# Side-chain edits in a minibinder against deoxyhypusine hydroxylase

A glutamate near the C terminus of the target, an ecdysozoan deoxyhypusine hydroxylase, marked this site, offering both an acidic side chain and a backbone carbonyl for hydrogen bonding. Around it lay polar loops and a patch of aromatic and aliphatic residues.

Target sequence: MTFTSEEIDKFGAALNDVKNPLKARFRALFILRNIGCDRSVEWIGECLNDESALLKHELAYCLGQMQNPSAIPTLVKTLEDEKQEPMVRHEAGEALGAIADPSVKPILEKYAKDSCPEVAETCQIALERVEWVEKSGEKTNSPYDSVDPTPSASTSDVKELAATLVDSSKTLFDRYRAMFSLRNLNTDESIKALAQGLYCEDSALFRHEVAYVLGQVQSPVAIQELKDRLLLPSENCMVRHECAEALGAIATEECTNILKEYVNDEERVVRESCEVALDMAEYENSDDLQYAKV

The starting design was an 86-residue minibinder with an N-terminal loop and four helices.

Starting sequence: MNILAKPTRRGTRRFIREYREEEDREEKRRILKRIINHVALLAVLQGEEAKREARRELKREFPEFRDEIDDLLDDAFEEYERLVRS

In silico complex, binder last:
């Protein structure tokens, strides 16, 4: 059954109301993203002037995951805005890659040379994704219902994948392919290998992606590695926020206790991530049917 | 509902592991109900094709309870549709 404009606008208004608790705004975003129509794209785009970098980065992520080409102008504007937070700009670049329309190749080429490493690396990977989609003709769904920045690798050998993952002489695209293959194998051995990527010092973007993927898997095997990066004030806030969110997705009592230690962190994006992650842990551990209500 | 973890899909994977490790049939059923509730919300938001796909996938993945899945899933769909449109 199709949602009416009035029903969609209820959730759009909830998302855009700064007086709503952040967790309620995130729930409205989840609903709009999963409806996935042009009206949803409009409401999500309207929210990109918010004060919260965490919310804005999630708006851009959702626009990419919806794969609706009507989001392209909004994402390009966000990527081009050099005054915008790096984590938001990076996410806009990744979202353009997720949509994979050939028209975005010139902007991705331009920002693959950005002075911010996270933006540049993202746009390079996104450009390679667009080229891969053109060649293969395929926008594959992952087993995690995500539009991933790379396809999985051609091998399922955990030892080969683990070696590629941590090999800084390989391209980020190839290391990402190993990352998603280790995720898809989803054994204790493959997830232990995947979690070692959190210690790769050469790219904060890479470490943040490992944290994201560990959150998708929700295996308690990786809790210590996620904690190790979250506890470091010197770690890139993109990595720290993603570790907090991954801990919330895993949702054990240990994860909840860790998150409570960082709800007052000096970094706003870490504080907000802990808030949203605790809400997620509550949902994951309840039998309640939770929904965004205002 | 937790947007950042995409909890309906992520919660489902954790519960699938718990289901597979569980030996007691009544506990397996309880875990399956949680899986169905997570899948149903997503499918209601995504539309009728997603609902049909969810039904096929659940029956394929949980053949032990195949005869019960239609009723459990339809009950969850009705409740979520009521909540979303209220």
């Amino acid at each position: 059954m199709t949602f009416t404009s009035e029903e969609i606008d209820k959730f759009g208004a909830a998302l855009n109301d700064v007086k709503n608790p952040l967790k309620a705004r995130f729930r409205a975003l989840f609903i709009l993203r999963n409806i996935g129509c042009d009206r949803s794209v409009e409401w999500i785009g309207e929210c990109l002037n918010d004060e919260s970098a965490l919310l804005k980065h999630e708006l851009a992520y959702c626009l990419g995951q919806m794969q609706n080409p009507s989001a392209i102008p909004t994402l390009v504007k966000t990527l081009e805005d050099e005054k915008q937070e790096p984590m938001v700009r990076h996410e806009a670049g990744e979202a353009l890659g997720a949509i994979a329309d050939p028209s975005v190749k010139p902007i991705l080429e331009k920002y693959a040379k950005d002075s911010c490493p996270e933006v540049a690396e993202t746009c390079q990977i996104a450009l390679e994704r667009v080229e891969w989609v053109e060649k293969s003709g395929e926008k594959t769904n992952s087993p995690y219902d995500s539009v991933d920045p790379t396809p999985s690798a051609s091998t399922s050998d955990v030892k080969e994948l683990a070696a590629t993952l941590v090999d800084s002489s390989k391209t980020l695209f190839d290391r990402y392919r190993a990352m998603f293959s280790l995720r898809n194998l989803n054994t204790d051995e493959s997830i232990k290998a995947l979690a070692q990527g959190l210690y790769c010092e050469d790219s904060a973007l890479f470490r943040h992606e490992v944290a994201y993927v560990l959150g998708q898997v929700q295996s308690p095997v990786a809790i210590q590695e996620l904690k190790d990066r979250l506890l470091l004030p010197s770690e890139n806030c993109m990595v720290r926020h993603e570790c907090a969110e991954a801990l919330g997705a895993i949702a054990t009592e240990e994860c909840t206790n860790i998150l409570k230690e960082y709800v007052n962190d000096e970094e706003r994006v870490v504080r907000e991530s802990c808030e949203v992650a605790l809400d997620m842990a509550e949902y994951e551990n309840s039998d309640d049917l939770q929904y965004a209500k205002v | 509902m937790n947007i950042l973890a995409k909890p309906t899909r992520r919660g489902t994977r954790r519960f699938i592991r718990e289901y597979r490790e569980e030996e007691d049939r009544e506990e397996k059923r309880r875990i399956l109900k949680r899986i169905i509730n997570h899948v149903a919300l997503l499918a209601v938001l995504q539309g009728e094709e997603a609902k049909r796909e969810a039904r096929r996938e659940l029956k394929r993945e949980f053949p032990e309870f195949r005869d019960e899945i239609d009723d459990l899933l339809d009950d969850a769909f009705e409740e979520y549709e009521r909540l979303v449109r209220s």

None of these binders was made or assayed; all structures and outcomes were computed.

## 1. Position 15

The first mutant had leucine in place of Phe15, a residue of binder helix 1 that only grazed target Glu284. It came out ahead of the starting design in the prediction and became the parent.

Leucine was just as marginal at the interface. Elsewhere, binder Arg14, His38 and Leu45 gained contacts with target Ala251, Glu284 and Ile35, respectively, while binder Arg34 and Glu48 lost hydrogen bonds. The benefit may have been indirect, through how the helices settled.

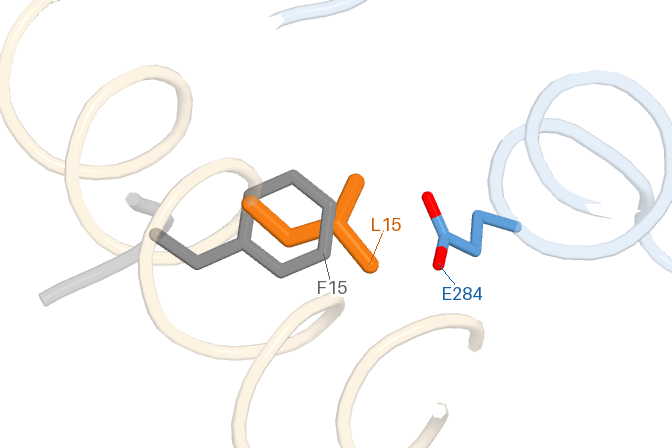
Leucine (orange) in place of Phe15 (gray), beside target Glu284 (blue). Each close-up shows one of several predicted models, with close polar atoms joined by dashes; some don't hold up in repeat predictions, and the text doesn't count them.

## 2. Position 11

Leucine was put in place of Gly11, which lay in the binder's loop at the fringe of target Gln218 and Glu284. This mutant was expected to be a far weaker binder than the parent.

Leucine found no stable partner, and the salt bridges from binder Arg10 to target Glu284 and from binder Arg34 to target Asp287 disappeared. The loop probably depended on glycine's small size or backbone freedom.

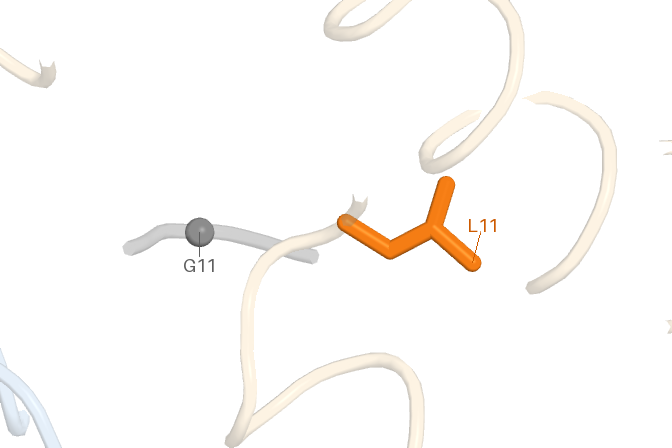
Leucine in place of Gly11, with the parent overlaid on the new pose and no target residue near enough to draw.

## 3. Position 13

Glutamate went in place of Arg13, which reached from helix 1 to rest on target Tyr144 and hydrogen-bond to the backbone of Pro143. The edit was expected to hurt and was not kept.

The binder shifted, and glutamate retained the tyrosine contact without the hydrogen bond. A carboxylate cannot donate to a backbone carbonyl, which may explain the decline.

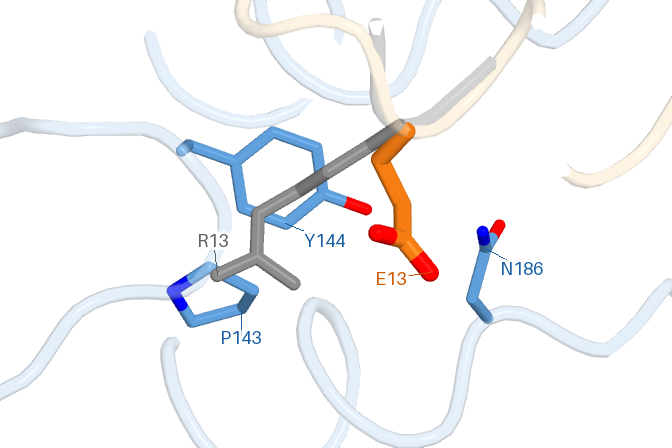
Glutamate in place of Arg13 near target Pro143, Tyr144 and Asn186, with the parent overlaid on the new pose.

## 4. Positions 10 and 84

This mutant combined proline in place of Arg10 with leucine in place of Val84. The loop arginine had touched target Ala249 and Met280 and paired with Glu284; the valine, in helix 4, had rested against target Phe3 and Phe11. The mutant was superior by the score and became the parent.

Proline nestled among target Phe30, Met280, Tyr283, Glu284 and Tyr291. Leucine kept valine's contacts, including a backbone hydrogen bond to target Lys10, and added Ile31 and Ala292. Both plausibly buried more nonpolar surface, though neither was tried alone.

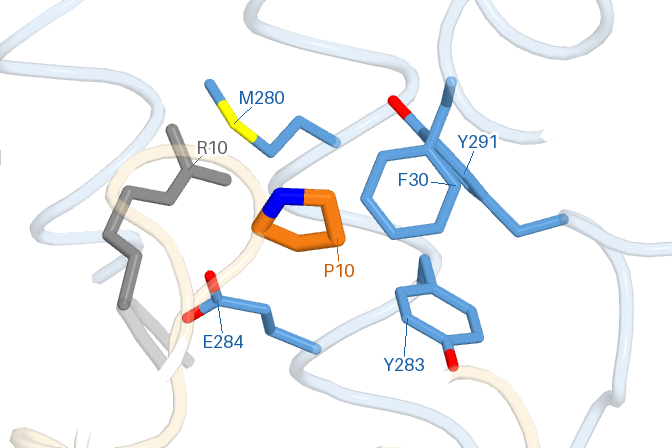
Proline in place of Arg10 among target Phe30, Met280, Tyr283, Glu284 and Tyr291, with the parent overlaid.

## 5. Positions 10, 11 and 34

The edits were aspartate in place of Pro10, lysine in place of Gly11 and glutamine in place of Arg34. Proline had filled the aromatic pocket, glycine's backbone had bonded to target Glu284, and the helix 2 arginine had touched target Ser286 and paired with Asp287. By the model, binding became far less likely.

In a shifted pose, aspartate lay against target Gln218, lysine bonded to the backbone of Tyr283 and Ser286, and glutamine touched Asp287. Charge probably suited the pocket poorly, but losing glycine could also have mattered.

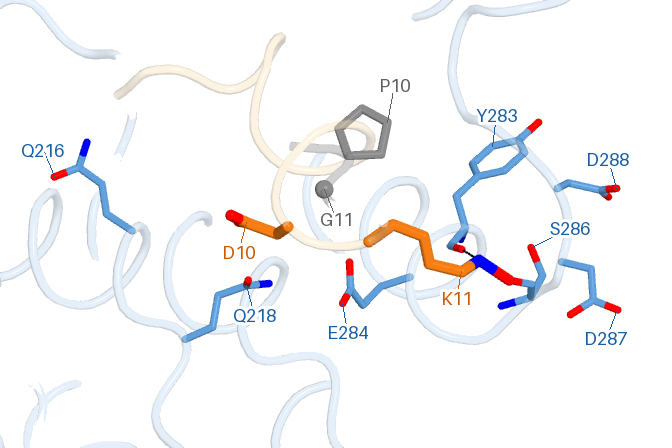
Aspartate in place of Pro10 and lysine in place of Gly11 near target Gln218, Tyr283 and Ser286, with the parent overlaid.

## 6. Positions 11 and 34

Lysine in place of Gly11 was now paired with serine in place of Arg34, altering partners of target Glu284 and Asp287. The mutant fell far behind the parent in the prediction.

The pose moved, with lysine again bonding to the backbone of target Tyr283 and Ser286, and serine to Asp287. Binder Lys6 lost target Asp145. Since binder Pro10 was retained, a side chain at position 11 was a plausible source of the disruption.

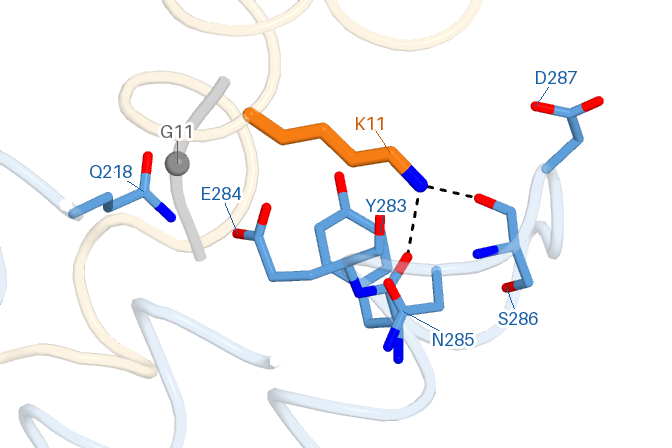
Lysine in place of Gly11 near target Tyr283, Glu284 and Ser286.

## 7. Positions 1, 45 and 80

This mutant carried tyrosine in place of Met1, tyrosine in place of Leu45 and valine in place of Tyr80. Methionine had touched target Asp145, and the helix 2 leucine had sat among target Phe3, Phe30, Ile31, Asn34 and Ile35. The helix 4 tyrosine had bonded to target Tyr283 and contacted Leu289 and Ala292. Together the edits were expected to hurt greatly.

The binder shifted, leaving its Tyr1 without a steady partner and its Val80 on target Leu289. Binder Tyr45 bonded to the backbone of target Tyr291 but lost the phenylalanines and Ile35, suggesting that its ring fitted the leucine site poorly.

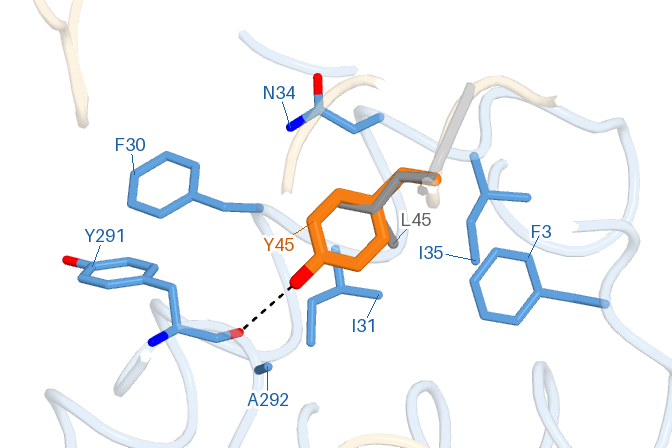
Tyrosine in place of Leu45 near target Phe30, Ile31, Asn34 and Tyr291.

## 8. Position 34

The sole edit was leucine in place of Arg34, which had touched target Ser286 and formed a salt bridge with Asp287. The mutant was about level by the score, and mutant 4 remained the parent.

Leucine lay along target Asn285, Ser286 and Asp287. Either the salt bridge contributed little, as exposed ones often do, or the new packing offset its loss.

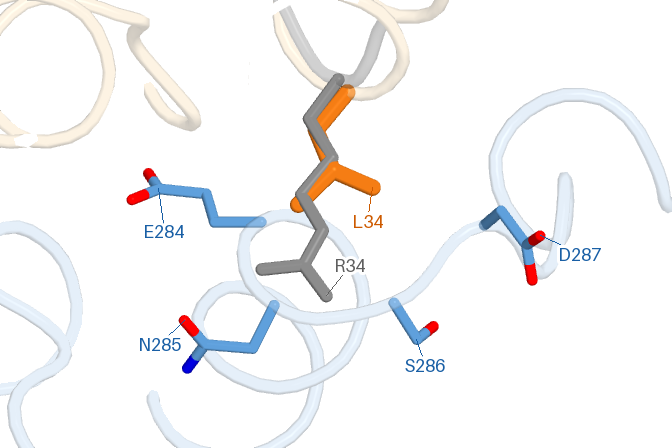
Leucine in place of Arg34 beside target Asn285, Ser286 and Asp287.

## 9. Positions 10 and 37

Tyrosine in place of Pro10, the occupant of the aromatic pocket, accompanied aspartate in place of Asn37, which met target Leu289 from helix 2. A much weaker binder was predicted.

Aspartate kept that contact, but the pose changed and tyrosine lay outside the pocket, against target Gly215 and Ala249. The ring may have been too large, although the added charge could have contributed.

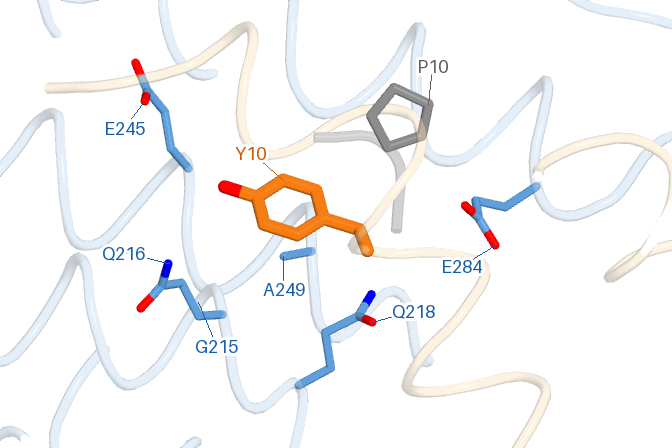
Tyrosine in place of Pro10 near target Gly215 and Ala249, with the parent overlaid.

## 10. Position 14

Tyrosine was placed in helix 1 in place of Arg14. The arginine had touched target Gln218 and Ala251, formed a salt bridge with Glu284, and hydrogen-bonded to Gln218, Asn285 and the backbone of Ile250 and Glu284. This mutant was inferior by the score.

Tyrosine merely leaned on target Gln218. Its ring apparently could not replace a guanidinium group that donated hydrogen bonds in several directions.

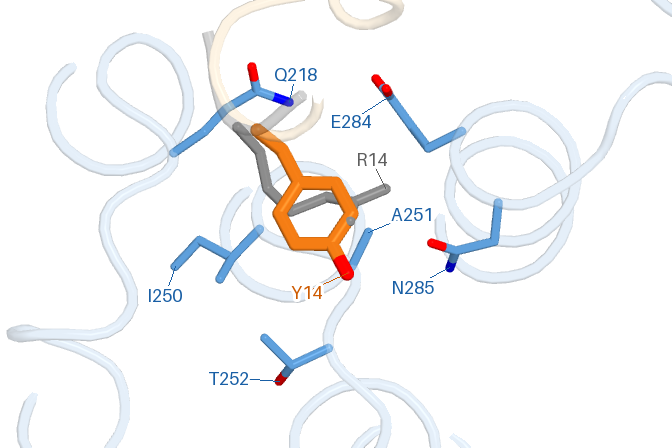
Tyrosine in place of Arg14 near target Gln218, Ile250, Glu284 and Asn285.

## 11. Positions 6, 14 and 84

The edits were tyrosine in place of Lys6, asparagine in place of Arg14 and valine in place of Leu84. The loop lysine had paired with target Asp145, arginine had held the network around target Glu284, and leucine had covered the patch around target Phe11. The model made this mutant far less likely to bind.

Tyrosine only brushed target Met280 and Glu284, asparagine touched just Gln218, and valine gave up Ile31 and Ala292. Losses at separate sites probably added up.

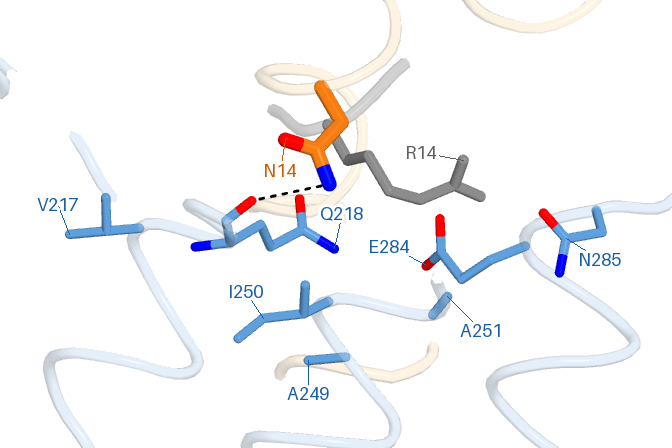
Asparagine in place of Arg14 near target Gln218, Ile250 and Glu284.

## 12. Positions 11, 14 and 34

This mutant had histidine in place of Gly11, methionine in place of Arg14 and aspartate in place of Arg34. All three old residues had engaged the target stretch from Glu284 to Asp287. It came out far behind in the prediction.

No reliable pose emerged, so contacts could not explain the result. Crowding the loop and shedding positive charge beside an acidic surface were possible causes.

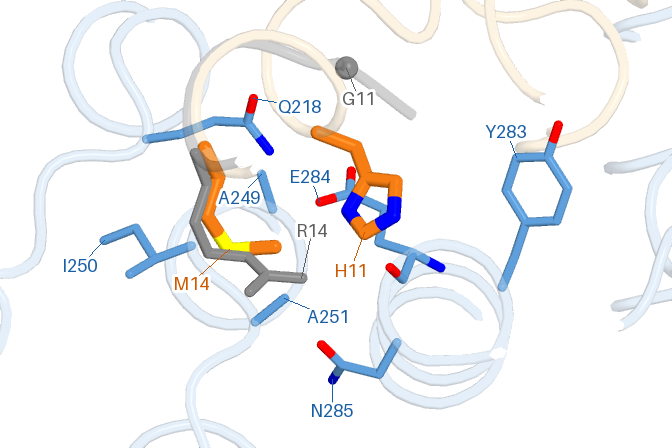
Methionine in place of Arg14 and histidine in place of Gly11, laid onto the parent's pose near target Gln218, Glu284 and Asn285.

## 13. Positions 6, 34 and 80

Proline in place of Lys6 was joined by leucine in place of Arg34 and alanine in place of Tyr80. The old residues had made salt bridges to target Asp145 and Asp287 and a hydrogen bond to Tyr283, respectively. The mutant was expected to be a stronger binder and replaced mutant 4 as the parent.

Leucine rested on target Ser286 and Asp287, proline and alanine scarcely reached the target, and binder Leu41 gained target Ala292. The leucine edit alone had been neutral, pointing to the other edits or the combination. Contacts explained little, though proline may have stiffened the loop.

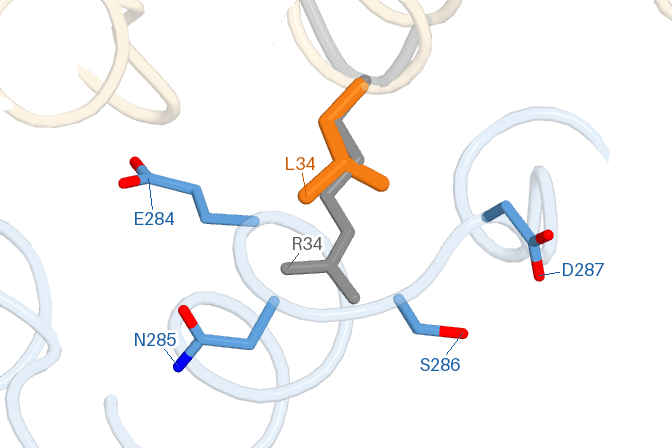
Leucine in place of Arg34 near target Glu284, Asn285, Ser286 and Asp287.

## 14. Positions 9 and 42

Leucine went in place of Arg9 and alanine in place of Leu42. The loop arginine had paired with target Glu242 and Glu245, bonded to the backbone of Tyr212 and touched Met280; the helix 2 leucine had contacted target Phe30 and Asn34. By the score, the mutant was far inferior.

The pose shifted, taking the new leucine to target Phe30 and Tyr291, while alanine hardly reached Asn34. Losing both a charged anchor and helix packing was the likely cost.

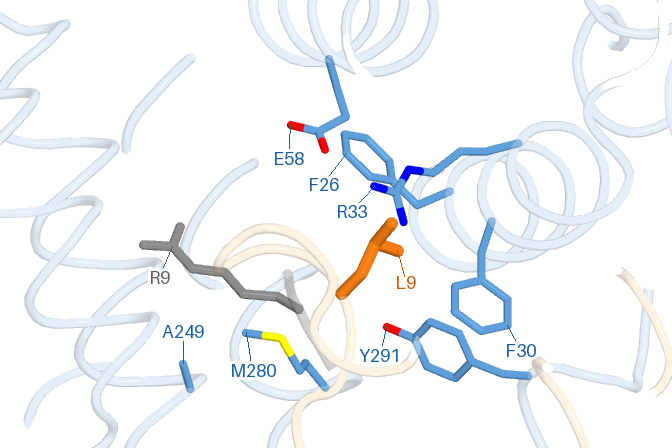
Leucine in place of Arg9 near target Phe30, Met280 and Tyr291.

## 15. Positions 10, 38 and 80

This mutant carried leucine in place of Pro10, arginine in place of His38 and valine in place of Ala80. Proline had occupied the aromatic pocket, the helix 2 histidine had rested on target Tyr283, and alanine had skimmed target Leu289 and Ala292. The combination was expected to hurt.

Leucine stayed in the pocket but lost target Glu284, arginine added bonds to the backbone of Tyr283 and Ser286, and valine met Leu289. Binder Thr12 and Arg14 lost hydrogen bonds to target Gln218 and Ile250, so the larger side chains may have unsettled their neighbors.

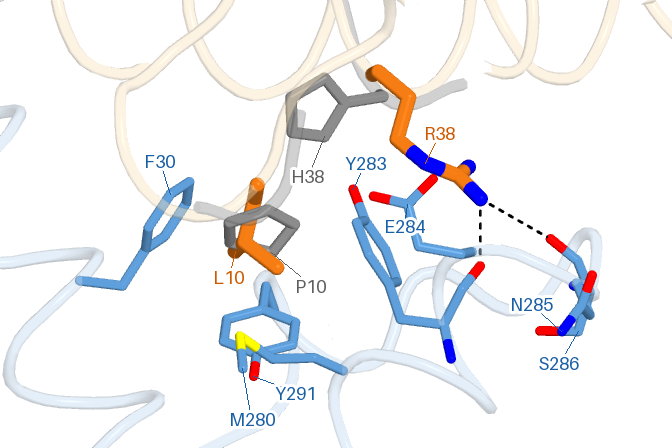
Leucine in place of Pro10 and arginine in place of His38 near target Phe30, Tyr283, Ser286 and Tyr291.

## 16. Positions 5, 9 and 14

The edits were serine in place of Ala5, glycine in place of Arg9 and serine in place of Arg14. The loop alanine had touched target Tyr144 and shared a backbone hydrogen bond with Asp145. The arginines had held the target's Glu242–Glu245 pair and the site around Ile250, respectively. The mutant came out behind in the prediction.

Binder Ser5 and Gly9 made only glancing contacts, while Ser14 kept just the bond to the backbone of target Ile250. The short replacements probably left the loop poorly anchored.

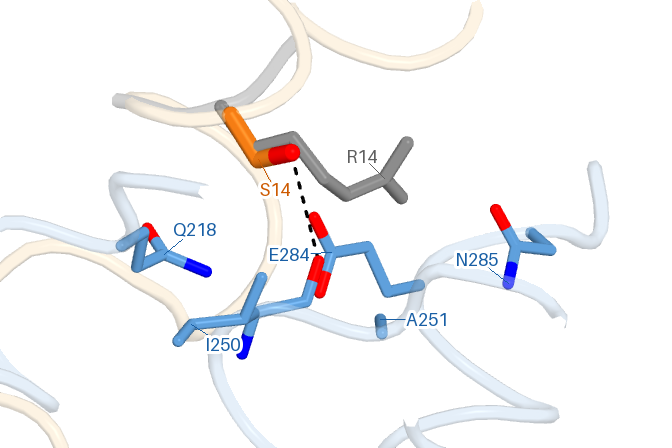
Serine in place of Arg14 near target Gln218, Ile250 and Asn285.

## 17. Positions 14 and 15

Histidine in place of Arg14 came with tyrosine in place of Leu15. Arginine had bonded to target Gln218, Ile250 and Asn285, whereas leucine had only grazed Glu284. This mutant was expected to be a far weaker binder.

Tyrosine bonded to the backbone of target Ser286, but histidine made little contact, and binder Ala5 and Thr12 lost backbone hydrogen bonds. Histidine probably lacked arginine's reach, and the adjacent ring may have added strain.

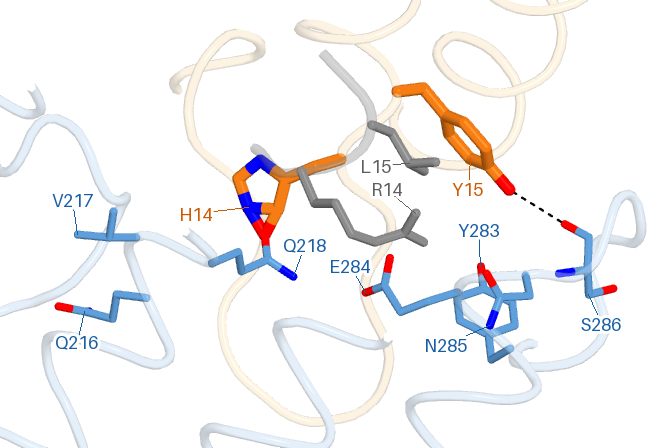
Histidine in place of Arg14 and tyrosine in place of Leu15 near target Gln218, Glu284 and Ser286.

## The final design and what the predictions favored

Mutant 13 was the best overall, far superior to the start by the score and with a confidently predicted interface. It carried the edits of mutants 1, 4 and 13: Pro6, Pro10, Leu15, Leu34, Ala80 and Leu84.

Final sequence: MNILAPPTRPGTRRLIREYREEEDREEKRRILKLIINHVALLAVLQGEEAKREARRELKREFPEFRDEIDDLLDDAFEEAERLLRS

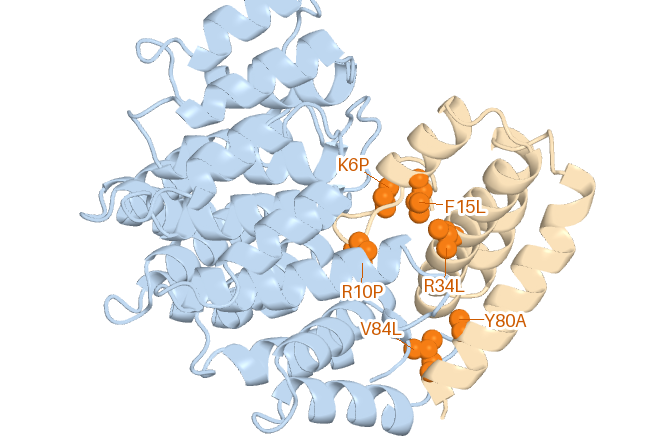
The final complex, with the target pale blue, the binder pale orange and side chains that differ from the start as orange spheres.

The predictions favored a closely fitted binder loop, with compact Pro10 in the target's aromatic pocket and Gly11 beside target Glu284. Long, positive hydrogen-bond donors flanked them: binder Arg9 for target Glu242 and Glu245, binder Arg13 for target Pro143 and Tyr144, and binder Arg14 for target Ile250 and Asn285. Binder leucines 41, 42, 45 and 84 covered the nonpolar surface around target Phe3, Phe11, Phe30 and Ile31. Single edits supported Gly11, Arg13, Arg14 and Leu15; the other preferences were inferred from combined edits or contacts.

Binder positions 6, 34 and 80 did not need their polar contacts in the final combination. The predictions disfavored the side chains tried at position 11 and every mutant that replaced an arginine at 9, 13 or 14, as well as combinations with charged or bulkier residues at 10, alanine at 42, or an aromatic ring at 15 or 45.